# A nanobody against snaclec lebecin subunit beta

The target was snaclec lebecin subunit beta from Macrovipera lebetinus.

Target sequence: DCPSDWSSDEEHCYYVFFLLFTWEEAAKFCTQQANGGHLVSIESVEEAEFVAQLISENIKTSADYVWIGLWNQRKAPYCVSKWTDGSSVIYKNVIERFIKNCFGLEKETNYRTWFNLSCGDDYPFVCKSPA

Starting nanobody, numbered sequentially along the chain: DVQLVESGGGLVQAGGSLRLSCAASGFAGRTLYKYWGRQAPGKGREWVSFIEISTGSIAYASSVKGRFTISRDNAKNTLYLQMNNLKPEDTALYYCAKTYESGGDLFDSWGQGTQVTVSS

Predicted structure:
Amino acid sequence: DCPSDWSSDEEHCYYVFFLLFTWEEAAKFCTQQANGGHLVSIESVEEAEFVAQLISENIKTSADYVWIGLWNQRKAPYCVSKWTDGSSVIYKNVIERFIKNCFGLEKETNYRTWFNLSCGDDYPFVCKSPA
Amino acid sequence: DVQLVESGGGLVQAGGSLRLSCAASGFAGRTLYKYWGRQAPGKGREWVSFIEISTGSIAYASSVKGRFTISRDNAKNTLYLQMNNLKPEDTALYYCAKTYESGGDLFDSWGQGTQVTVSS
């Protein structure tokens, strides 16, 4: 079962926090809100749509970006993108590849595309956990 | 303009207690969260505890759960953090913060913080 007030897609639980945290703060926060909690990974088009709709449900509050669990791990000679929950990076919706460390969902595409962001910026975020 | 002023910090021996207060003044949109964070020297910011205003939900960081209690007095516009069984690793600058919505945008305001030092 999901924590109180969290949304479920039958396999996972999700909650949008409109706290303005750095990526690292948000990532740690999510691990403490639910058993197995992490910043959201987006593994399919269907999950992307679910998450986008979940964020949009709070139409009075907007943010240019919303943190997700994708980050660039610096391994020479390349950067390797990884989800914080260990999920495979199979579904990708990255507009550009940068030597930046973190990613968020863009308001401009109604939270359906991912943008490479400075991890020290403060944004709201989505937590995900196993059901 | 929102102002947040923390008080109640100080030097305390391990195992001791302190109560932090955060007085808020000024007006800003609709409050979504009130919370405490802390920052130890050479470390990044760490959330400690929050209240989600719309639901009344309270949560604590795992490192403080069972020892710290957040509370508020709405009539005084004051947020509290009762800190018991303090440990040297709790040494940090403690700040209160408020996340609010105004004009469809999100904002944070922070206080300057109050120092808590826990001696072994």

All structures and outcomes here came from prediction, and no affinity was measured.

## D108F

Binder D108, in CDR3, rested against target L20 and was changed to phenylalanine. With this change, the starting design was predicted to be roughly matched as a binder, and it remained the working design.

F108 touched target L20 and P124, and the pose shifted. Binder E46 and W47 gained backbone hydrogen bonds to target E25, while binder Y33 lost its bond to the target F18 backbone and some packing disappeared. Gains and losses may have cancelled.

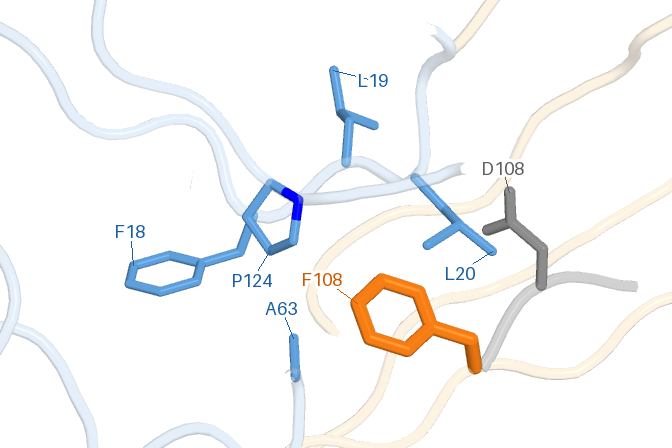
D108F with target F18, L19, L20, A63 and P124, showing the old side chain in gray, the new in orange and target residues in blue. Here and below, any dashes link polar atoms that lie close in one sampled model; the discussion ignores those that don't recur across predictions.

## D108S

The same aspartate beside target L20 became serine. For this variant, predicted binding improved, and D108S entered the working design.

S108 only grazed L20, and binder E101 lost its hydrogen bond to target T61. The contacts did not explain the gain, though a small, neutral residue may have been easier to accommodate beside leucine.

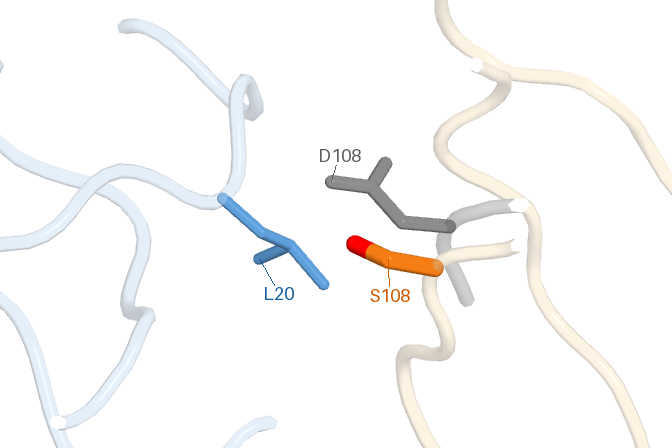
D108S beside target L20.

## E101H

Binder E101, in CDR3, lay against target T61 and was replaced by histidine. With E101H, predicted affinity fell sharply, and the change was dropped.

The nanobody could no longer be placed reliably on the target, so no particular contact could be blamed.

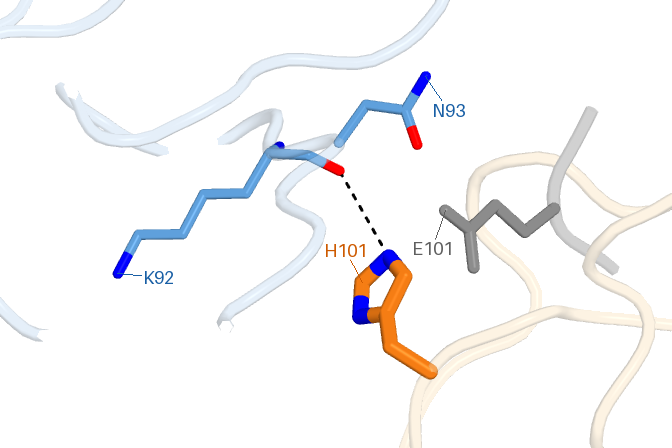
E101H with target K92 and N93, the earlier binder overlaid on the variant's pose.

## T99V

Binder T99, in CDR3, brushed target F18, L19 and L20 and became valine. In terms of modelled binding, this probably made the variant inferior to the working design, so threonine stayed.

V99 packed against target L19. Valine has a methyl where threonine has a hydroxyl, so any loss may have reflected the removal of a polar group near the target backbone.

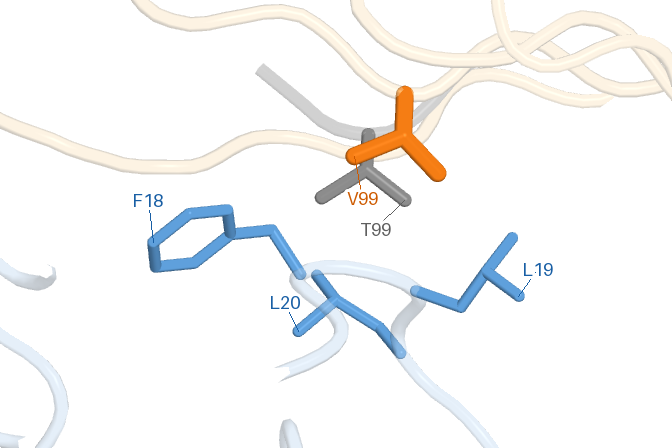
T99V with target F18, L19 and L20.

## R30G

Binder R30, in CDR1, sat near another positive charge, target K60, and was changed to glycine. Basically, predicted binding went nowhere, and arginine was retained.

G30 made no lasting contact with the target. The repulsion it removed may have been weak, as is common between flexible, solvated side chains.

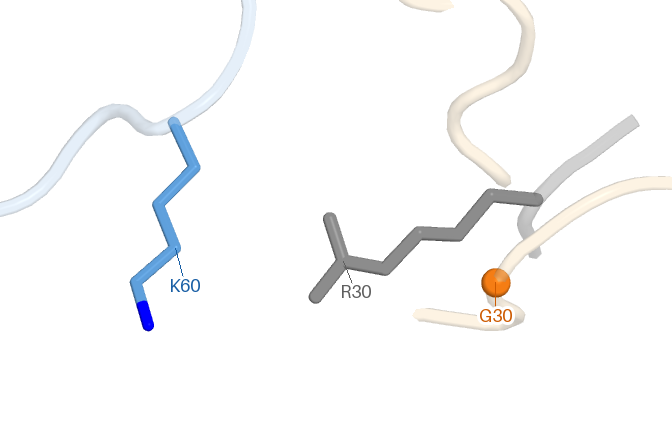
R30G with target K60.

## L106V

Binder L106, in CDR3, contacted target L20 and T61 and was shortened to valine. After this change, the working design was still predicted to be the better binder.

V106 touched the same two residues. Binder Y95 and T99 gained hydrogen bonds to target E25 and the F18 backbone, respectively, but binder E52 lost its bond to target Y15. The shorter, beta-branched side chain may have forced a less favorable fit.

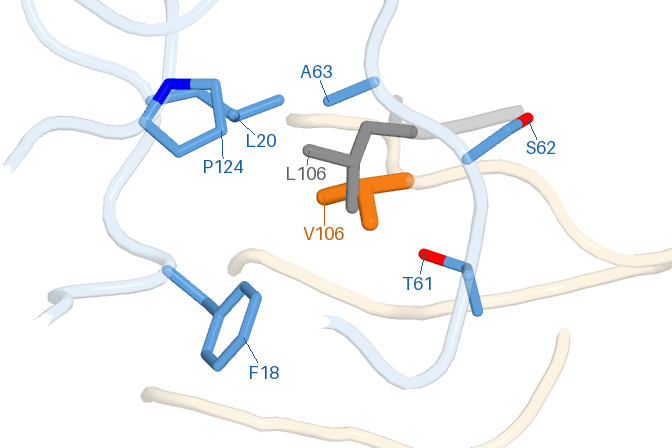
L106V with target F18, L20, T61 and P124.

## L106F

The same leucine, against target L20 and T61, was enlarged to phenylalanine. For this variant, predicted binding deteriorated greatly, and leucine stayed.

No dependable pose emerged. Together with the valine result, this suggested that the site depended on leucine's shape as well as its hydrophobicity.

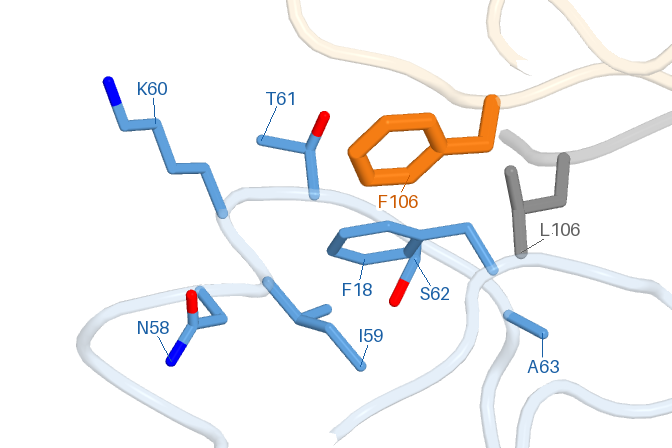
L106F with target F18 and the stretch from N58 to A63.

## A59L

Binder A59, in CDR2, just reached target Q33 and became leucine. With A59L, computed affinity decreased, and the change was set aside.

L59 packed against Q33, while binder G104 and D105 gained hydrogen bonds to the backbone of target T61 and S62, respectively. A greasy side chain against a polar amide may have cost more than these contacts returned.

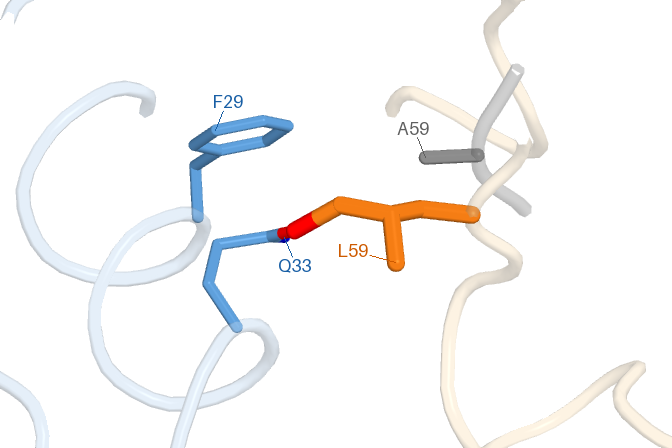
A59L with target F29 and Q33.

## A59T

That alanine, in light contact with target Q33, was next changed to threonine. In terms of predicted binding, the variant was inferior to the working design, which kept alanine.

T59 both touched Q33 and hydrogen-bonded to it. Since polar and nonpolar replacements each lost ground, added bulk seemed the likelier shared problem.

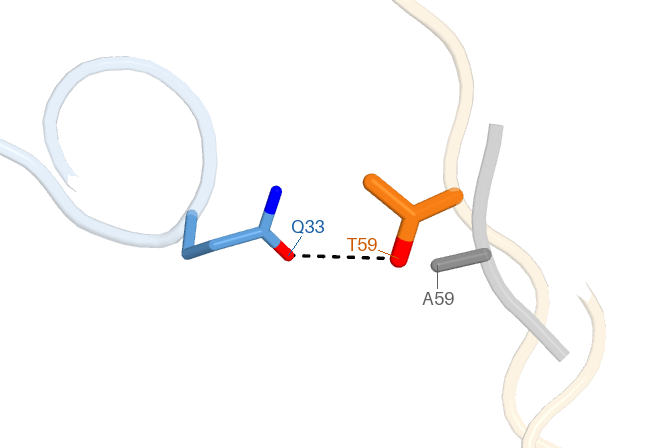
A59T beside target Q33.

## Y33I

Binder Y33, in CDR1, lay against target F18 and L19 and hydrogen-bonded to the F18 backbone. It was replaced by isoleucine. Basically, this pushed predicted binding far downward, and tyrosine stayed.

The variant had no trustworthy placement. Isoleucine presumably could not supply the ring's reach and broad packing surface, and it had no hydroxyl for the bond.

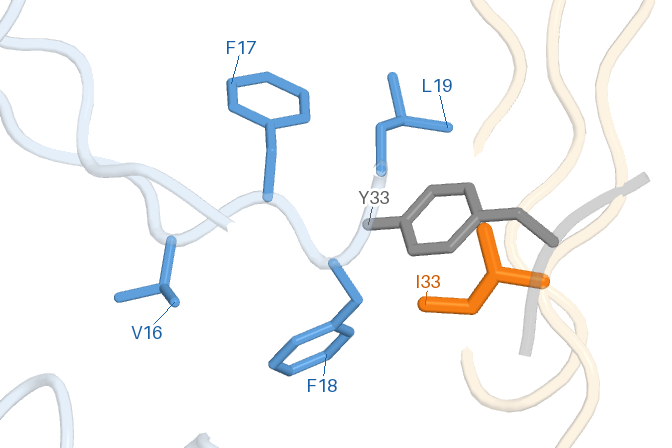
Y33I with target V16, F17, F18 and L19.

## S108M

Binder S108, which skimmed target L20, became methionine. With this change made, the working design was predicted to remain the better binder.

M108 packed against target L20 and D122. Binder T99 gained a hydrogen bond to the target F18 backbone, and binder E101 regained one to target T61. These additions did not explain the loss, but serine's advantage over aspartate and methionine, with no gain from phenylalanine, suggested that small size mattered here.

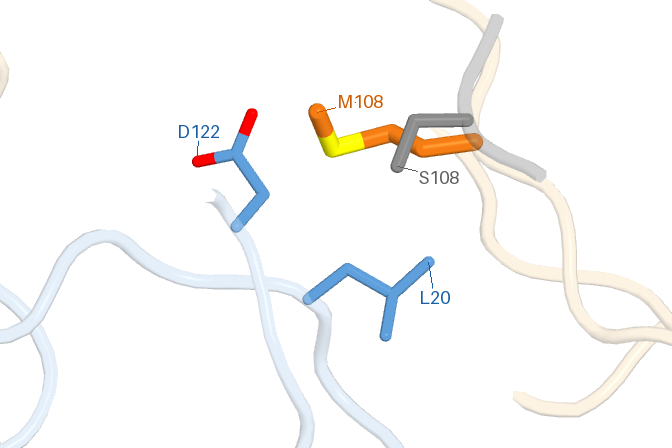
S108M with target L20 and D122.

## S57R and D105Q

Binder S57, in CDR2 and without a stable target contact, became arginine. Binder D105, in CDR3 and hydrogen-bonded to target S62, became glutamine. For this variant, predicted binding improved, and both changes joined the working design.

R57 formed a salt bridge with target D5, while Q105 only brushed target S62. Binder R30 also no longer sat close to target K60. The new charge pair was a plausible contributor, but neither change was tested alone.

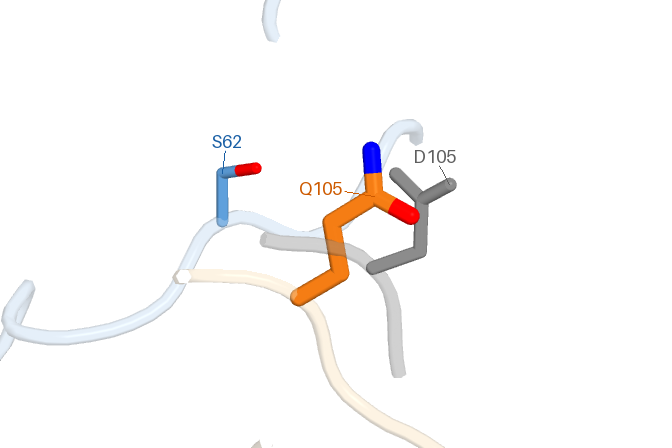
D105Q beside target S62.

## E101N

Binder E101, still against target T61, was changed to asparagine. With E101N, predicted affinity stayed about level, and glutamate was kept.

N101 lightly touched target I59 and K60, and binder Q105 settled against target S62. A negative charge at position 101 therefore appeared dispensable.

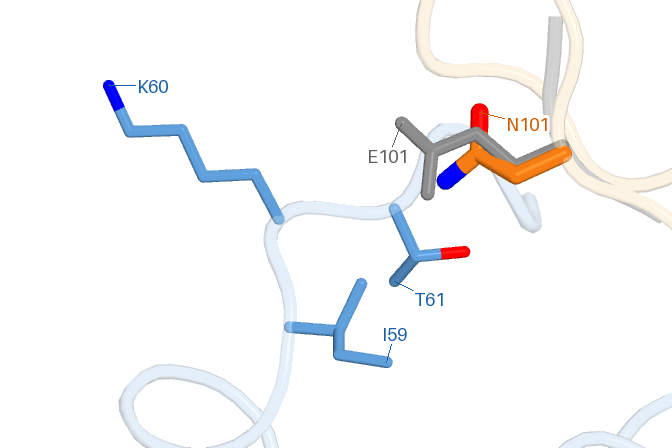
E101N with target I59, K60 and T61.

## E101K and L106W

Binder E101, against target T61, became lysine, and binder L106, now against target L20 and P124, became tryptophan. In terms of predicted binding, the pair made the variant far inferior to the working design, and neither was kept.

The pose could not be settled with confidence. Tryptophan may have been too bulky, echoing L106F, or lysine may have been repelled by target K60. Their effects could not be separated.

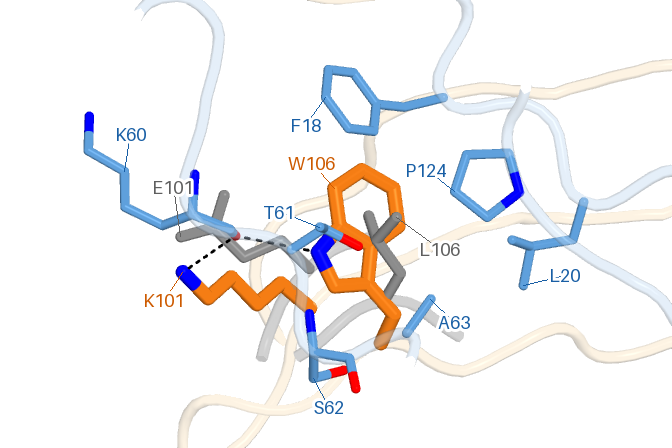
L106W and E101K with target F18, L20, K60, T61 and P124.

## F50I

Binder F50, in CDR2, touched F29 on a target helix and was changed to isoleucine. With this change, the working design was predicted to be outperformed, and the variant took its place.

I50 contacted target L19 and F21 as well as F29. Binder E52 gained packing against target Y15, though binder W47 lost its hydrogen bond to target Q32. The branched side chain probably nested into this hydrophobic patch better than the flat ring had.

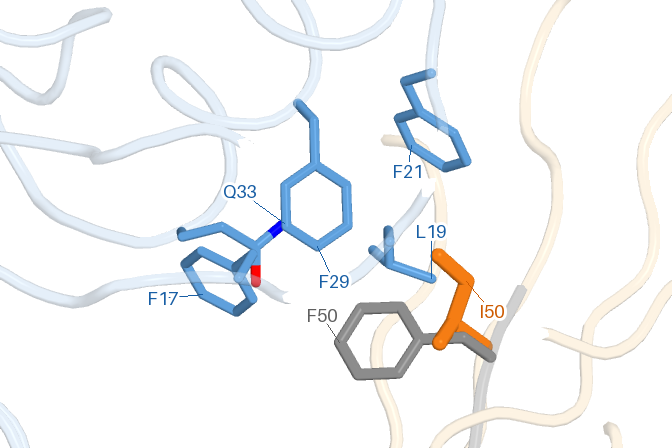
F50I with target F17, L19, F21, F29 and Q33.

## E101H revisited

Binder E101, resting on target T61, was again changed to histidine, now in the updated working design. For this variant, predicted binding deteriorated, and glutamate stayed.

This time H101 held its place against T61, but packing was lost between binder E52 and target Y15, and between binder L106 and target F18. The ring may have unsettled CDR3, and the milder loss suggested that the intervening changes cushioned the effect.

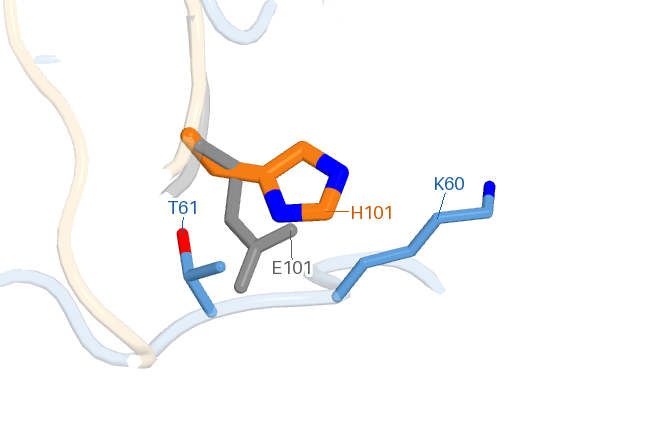
E101H with target K60 and T61.

## Y33M

Binder Y33, still against target F18 and L19 but now without its hydrogen bond, became methionine. Basically, the change pushed predicted binding downward, and it was discarded.

M33 kept both neighbors, but binder I50 lost target F21 and binder L106 lost target F18, despite new contacts elsewhere. With Y33I, this suggested that the aromatic ring helped organize the surrounding hydrophobic packing.

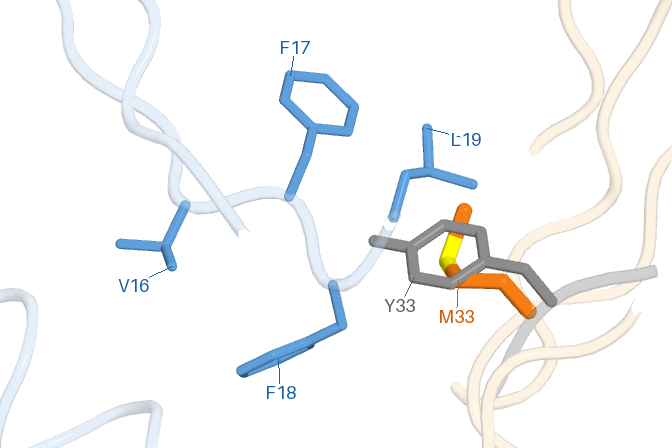
Y33M with target V16, F17, F18 and L19.

## The final design and the target's preferences

The best design carried F50I, S57R, D105Q and D108S. It was predicted to bind far better than the start, with a confidently modelled interface.

Final sequence: DVQLVESGGGLVQAGGSLRLSCAASGFAGRTLYKYWGRQAPGKGREWVSIIEISTGRIAYASSVKGRFTISRDNAKNTLYLQMNNLKPEDTALYYCAKTYESGGQLFSSWGQGTQVTVSS

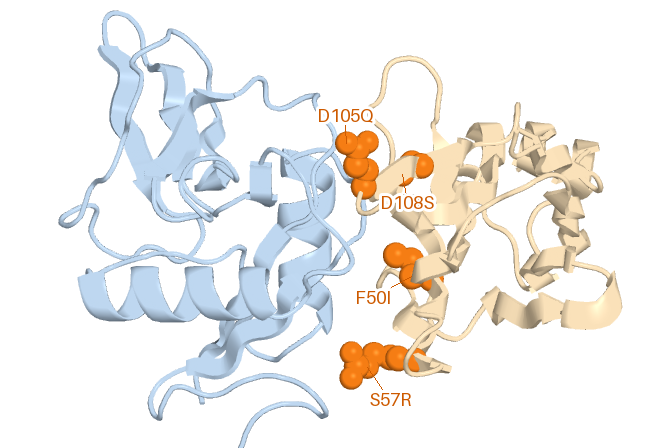
The final complex, with the target in pale blue, the binder in pale orange and side chains that differ from the start as orange spheres.

The predictions favored closely fitted hydrophobic side chains over the target's F18 to F21 loop and nearby F29. On the binder, that meant tyrosine at 33, isoleucine at 50 and leucine at 106, supported by Y35 and W47, which were never varied.

Polar contacts completed the modelled interface. Binder R45 paired with target E25 and D122, binder E46 with target K28, and binder R57 with target D5. Binder E52 hydrogen-bonded to target Y15, and binder G104 bonded backbone to backbone with target S62. None of these was tested in isolation.

The predictions also favored small binder residues at 59 and 108, glutamate or asparagine at 101, and probably threonine at 99. They disfavored isoleucine or methionine at 33, histidine at 101, and valine or an aromatic ring at 106. Enlarging positions 59 or 108 added contacts without improving predicted binding, so fit appeared to matter more than extra contact.